# A nanobody against a DUF721 domain-containing protein

The surface covered by this nanobody is almost entirely helical, with hydrophobic side chains set among charged and polar ones. It belongs to a DUF721 domain-containing protein from the Bacteroidota/Chlorobiota group. All structures and binding effects described here are computed, and none has been measured.

Target sequence: MKTSSPKPFSSILETVIQNLGIGGKLKKAEAMDKWAEVVGEQIGRVTAPVRIEGETLVVHVTSSAWRNELVFLKKELITKVNNSVGQEIIKEIIFR

Starting nanobody: EVQLVESGGGLVEAGGSLRLSCVASGLTLSLSSIAWFRQVPGQEREFVSHIGLTADRIYYADSVKGRFTISRDNAKNAMYLQMNELKPDDTAVYYCAASRYVVIAVYSPSSYDFWGQGTQVTVSS

Residues are numbered sequentially along each chain, with no antibody numbering scheme. Each step makes one mutation in the running best and is compared with it. At the outset, the running best is the starting nanobody.

## 1. L53Y

L53Y is classed as strongly affinity-reducing in the prediction. Binder Leu53, in CDR2, rests against target Glu76, Thr79 and Lys80, and its backbone hydrogen-bonds to Glu76. With tyrosine, the model cannot place the nanobody reliably, so the new contacts are unknown. A large, rigid ring may fit poorly where leucine sits. Leu53 stays.

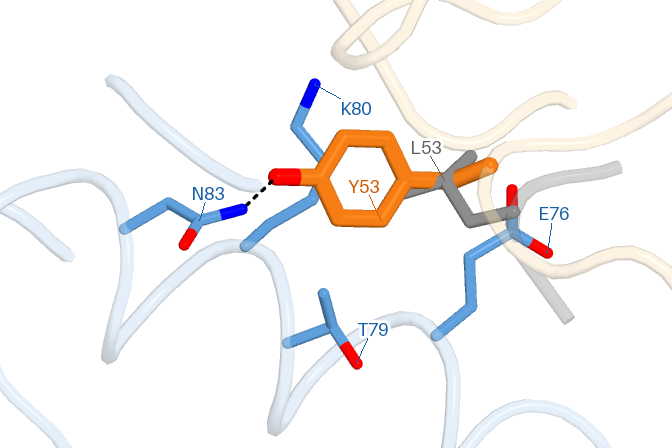
L53Y near target Glu76, Thr79, Lys80 and Asn83, with the old side chain in gray, the new one in orange and target residues in blue. The close-ups each come from a single predicted structure, whose polar contacts are dashed; the text goes by what most predictions agree on, which may be fewer bonds.

## 2. L31E

The model says L31E leaves binding about the same. Binder Leu31, in CDR1, touches target Asn83 and makes a backbone hydrogen bond to Lys80. Glutamate keeps that bond but loses the Asn83 contact, and binder Tyr101 also loses touch with target Val38. Leucine's greasy side chain therefore seems dispensable here, though glutamate offers no gain and is not kept.

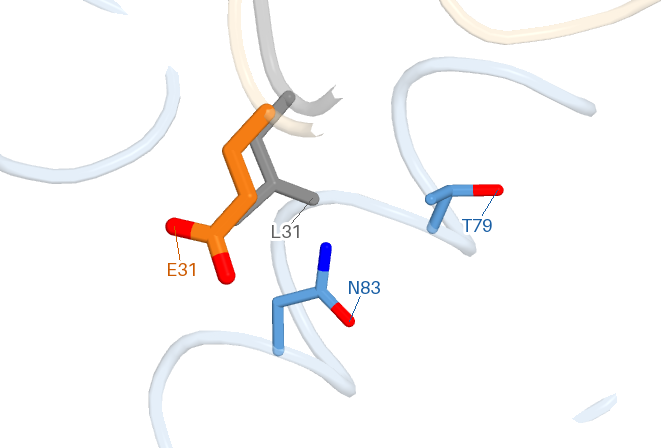
L31E with target Thr79 and Asn83.

## 3. L53N

L53N is predicted to give a worse binder. No dependable bound structure emerges to compare with leucine's contacts at target Glu76, Thr79 and Lys80. Asparagine branches like leucine but is polar, so it may be a poor partner for the carbon-rich parts of those side chains. The mutation is dropped.

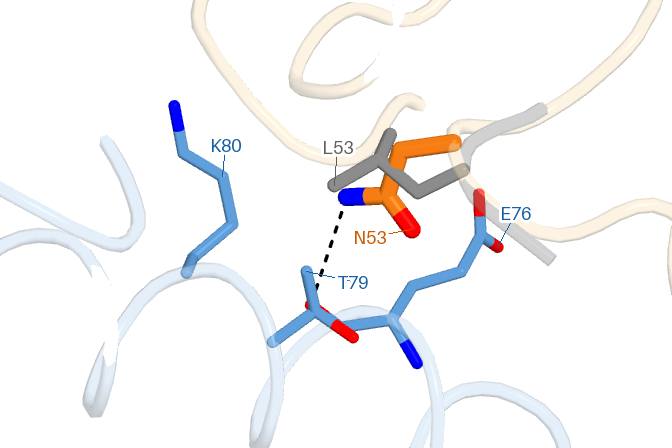
L53N with target Glu76, Thr79 and Lys80.

## 4. Y101L

Our model estimates that Y101L greatly diminishes binding. In the running best, CDR3 Tyr101 lies over target Val38, Val39 and Gly40, where a helix gives way to a loop. The leucine variant's placement is uncertain. Glycine leaves backbone exposed, and a flat ring probably covers such a surface better than a shorter, branched chain. Tyr101 stays.

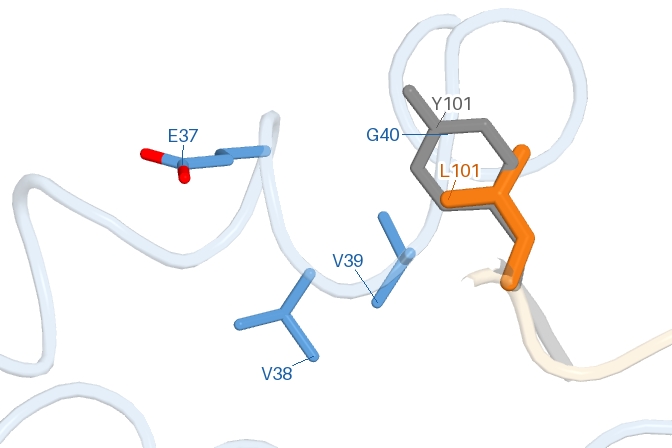
Y101L with target Glu37, Val38, Val39 and Gly40.

## 5. Y101G

Y101G falls in the strongly affinity-reducing class by prediction. Glycine removes the side chain that covers target Val38 to Gly40 and may also loosen CDR3, and the model settles on no reliable complex. Together with the leucine result, this suggests that tyrosine's size and shape matter. It is retained.

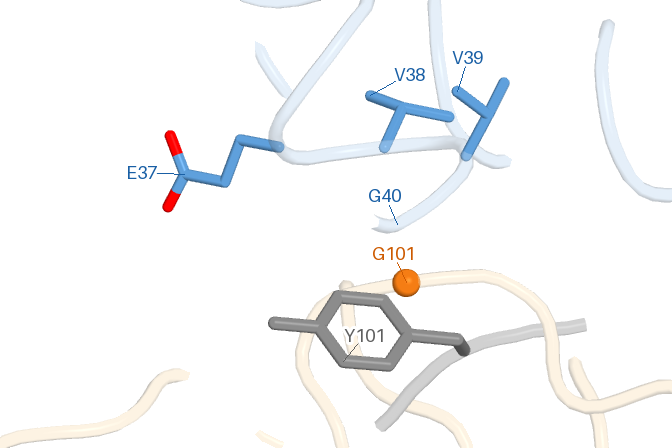
Y101G with target Glu37, Val38, Val39 and Gly40.

## 6. V102E

According to the model, V102E greatly weakens the interface. CDR3 Val102 nestles against target Leu73, Glu76 and Leu77, while the variant has no trustworthy binding position. Glutamate would bring a negative charge against hydrophobic leucines and next to another carboxylate, which plausibly explains the loss. Val102 stays.

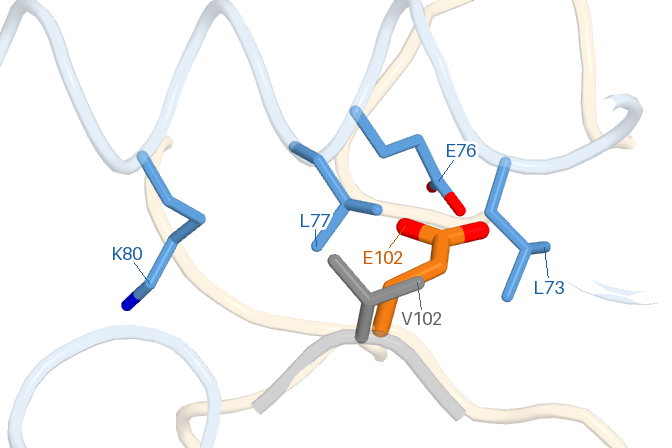
V102E laid onto the earlier design's pose, with target Leu73, Glu76, Leu77 and Lys80.

## 7. I104T

I104T is expected to make a far worse binder. CDR3 Ile104 fits against target Gln42, Ile43, Trp66 and Leu73, a largely hydrophobic patch. The threonine variant cannot be positioned with confidence. Threonine keeps the branch near the backbone but is smaller and carries a hydroxyl, so it probably fills this patch less well. Ile104 stays.

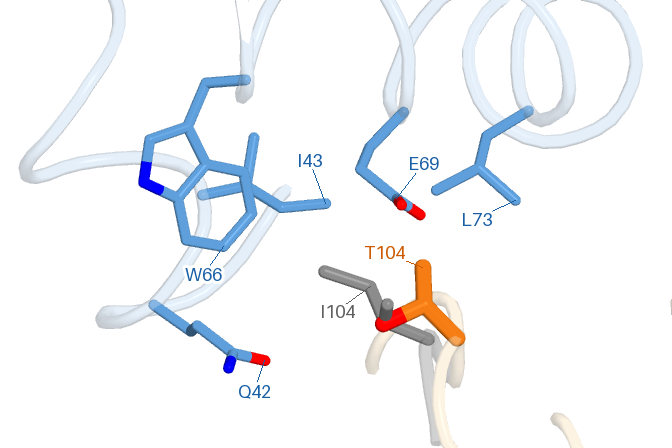
I104T laid onto the earlier design's pose, with target Gln42, Ile43, Trp66, Glu69 and Leu73.

## 8. R57K

Our model estimates that R57K sharply reduces binding. CDR2 Arg57 lies against target Leu73 and Glu76 and forms a salt bridge with Glu76. With lysine, the bound arrangement is uncertain. Positive charge alone appears insufficient, perhaps because arginine reaches farther and its flat guanidinium group can both pack and pair with a carboxylate. Arg57 stays.

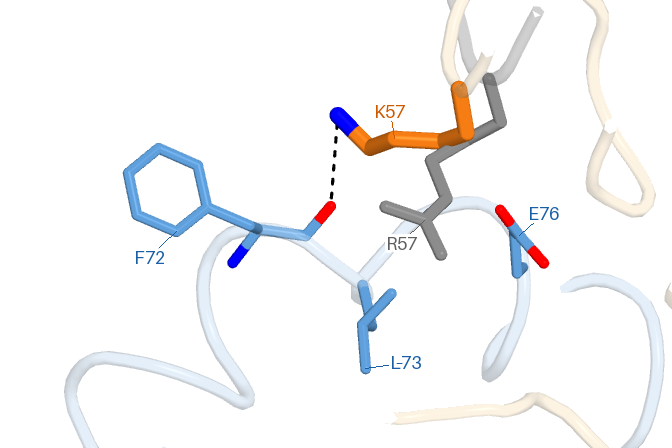
R57K with target Phe72, Leu73 and Glu76.

## 9. L31N

The prediction classes L31N as affinity-enhancing. Like leucine, binder Asn31 touches target Asn83 and makes the backbone hydrogen bond to Lys80. It also packs against Lys80 and adds a hydrogen bond to Asn83. A short amide seems to suit this polar edge, gaining a bond that neither leucine nor glutamate makes. This design becomes the running best.

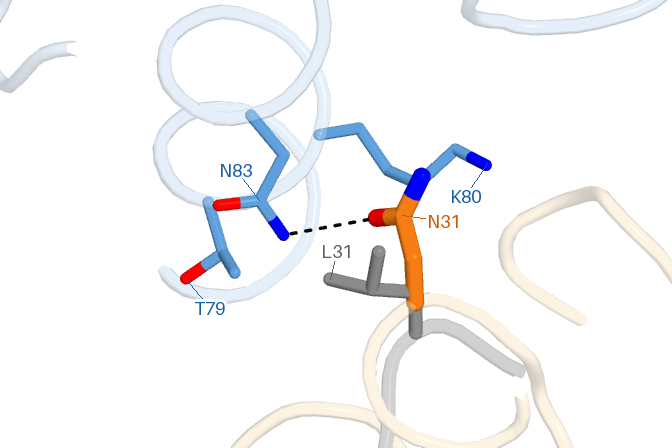
L31N with target Thr79, Lys80 and Asn83.

## 10. A55D

The model says A55D strengthens binding. Neither alanine nor aspartate at this CDR2 position makes a lasting contact with the target, so the contacts do not explain the gain. An effect on loop shape or overall charge is possible but unproven. Asp55 joins Asn31 in the running best.

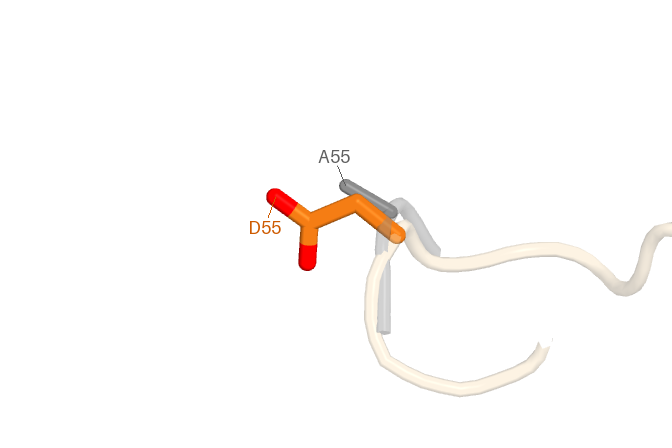
A55D, with no target residue close enough to be drawn.

## 11. L53I

L53I is predicted to be a worse binder. Isoleucine keeps leucine's backbone hydrogen bond to target Glu76 and its packing against Glu76, Thr79 and Lys80. Binder Asp56 even gains a salt bridge with target Lys75. These contacts do not account for the decline, although branching closer to the backbone may subtly spoil the fit. Leu53 stays.

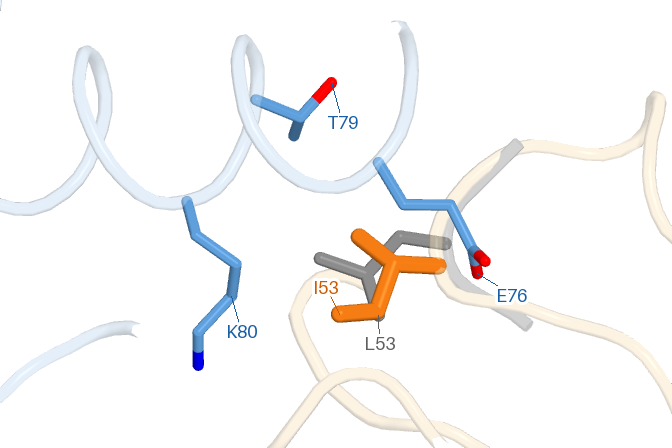
L53I with target Glu76, Thr79 and Lys80.

## 12. A105R

Our model estimates that A105R boosts binding. This CDR3 position has no persistent target contact before or after the mutation. Target Glu69 is nearby, so a longer-range attraction to arginine is conceivable, but the contacts leave the gain unexplained. Arg105 is carried forward with Asn31 and Asp55.

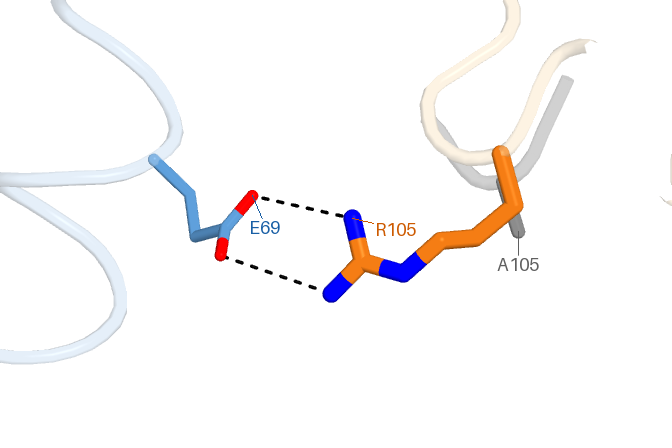
A105R with target Glu69.

## 13. L53F

L53F is classed as strongly affinity-reducing in the model. Phenylalanine touches target Glu76, Thr79 and Lys80 just as leucine does and keeps the backbone hydrogen bond, so the contacts alone give no reason. Both aromatic replacements cause large predicted losses, while asparagine and isoleucine cause more moderate ones. The site seems to favor leucine's particular size, shape and hydrophobicity, and Leu53 stays.

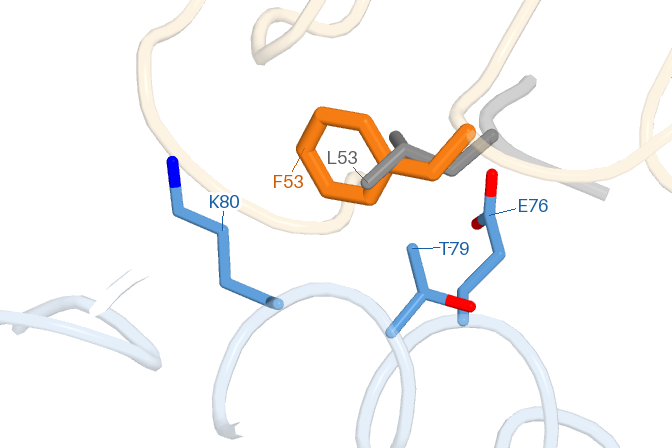
L53F with target Glu76, Thr79 and Lys80.

## 14. Y107S

The model says Y107S leaves binding essentially unchanged. Neither tyrosine nor serine at this CDR3 position engages the target steadily, which is consistent with the ring being expendable for binding. With no gain to carry forward, the running best keeps Tyr107.

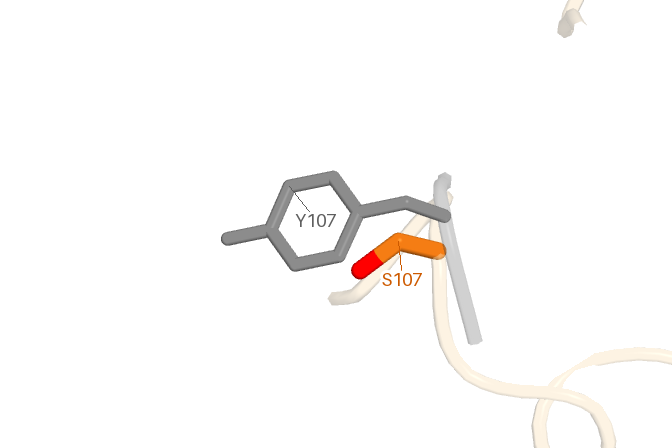
Y107S, with no target residue close enough to be drawn.

## 15. N31L

N31L is expected to give a worse binder. Restoring leucine preserves the backbone hydrogen bond to target Lys80 and the contact with Asn83, but gives up the packing on Lys80 and the hydrogen bond to Asn83. The reversal suggests that asparagine still helps with Asp55 and Arg105 present. Asn31 stays.

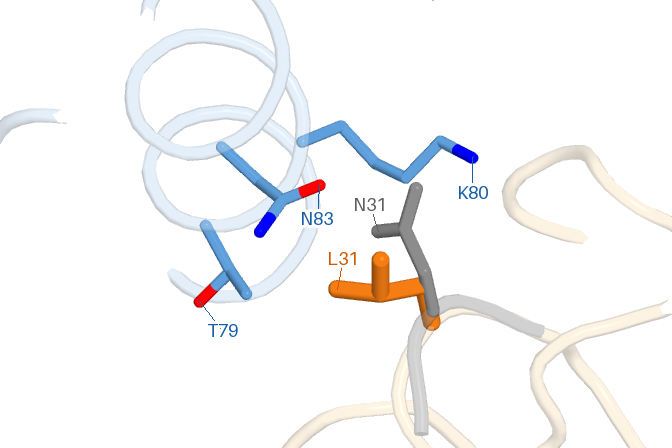
N31L with target Thr79, Lys80 and Asn83.

## 16. T54S

Our model estimates that T54S diminishes binding. CDR2 Thr54 sits against target Lys75 and Glu76, whereas serine reaches only Lys75. Serine keeps the hydroxyl but lacks threonine's methyl group, so the lost packing is a likely cause. Thr54 stays.

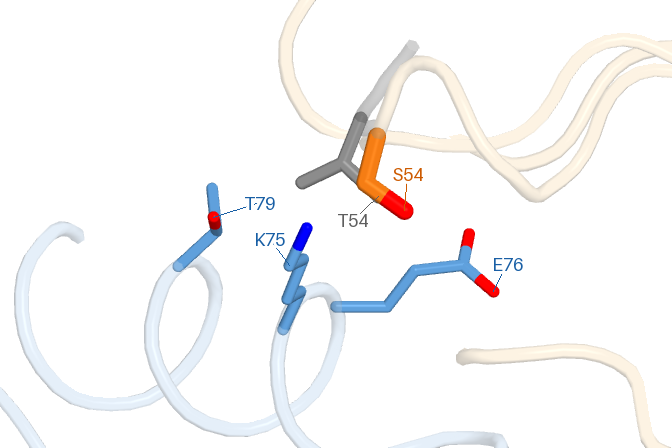
T54S with target Lys75, Glu76 and Thr79.

## The resulting design

The best design overall carries L31N, A55D and A105R. It is predicted to bind far better than the starting nanobody, and its interface is modelled with confidence.

Final nanobody: EVQLVESGGGLVEAGGSLRLSCVASGLTLSNSSIAWFRQVPGQEREFVSHIGLTDDRIYYADSVKGRFTISRDNAKNAMYLQMNELKPDDTAVYYCAASRYVVIRVYSPSSYDFWGQGTQVTVSS

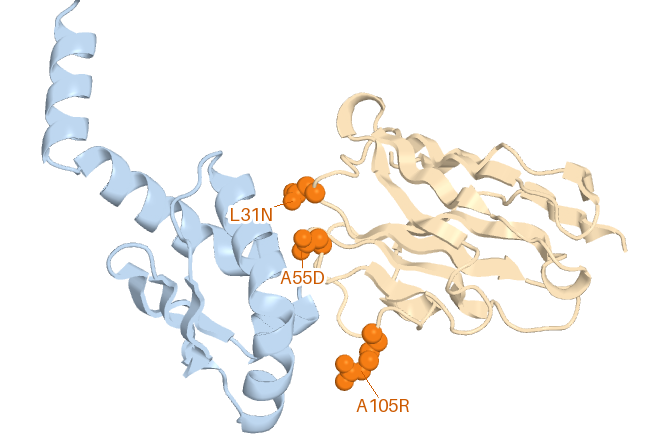
The whole final complex, with the target in pale blue, the binder in pale orange and the side chains that differ from the start as orange spheres.

## What this target wants from a binder

The predictions favor a closely fitted CDR3: an aromatic Tyr101 over target Val39 and Gly40, a small hydrophobic Val102 against Leu73, Glu76 and Leu77, and a larger hydrophobic Ile104 against Gln42, Ile43 and Trp66. Binder Arg100 adds a backbone hydrogen bond to target Lys80, though its side chain is untested.

In CDR2, they favor Leu53, Thr54 and Arg57 gathered around target Glu76, with arginine supplying the salt bridge. In CDR1, they favor the short amide of Asn31 beside target Lys80 and Asn83. Binder Asp55 and Arg105 also improve predicted binding, for reasons the contacts do not reveal.

The changes to avoid, on these predictions, are aromatic or polar residues at binder position 53, smaller side chains at 101, a negative charge at 102 and a smaller polar residue at 104. Even the conservative swaps L53I, T54S and R57K lower predicted binding, so shape appears to matter here alongside chemical class.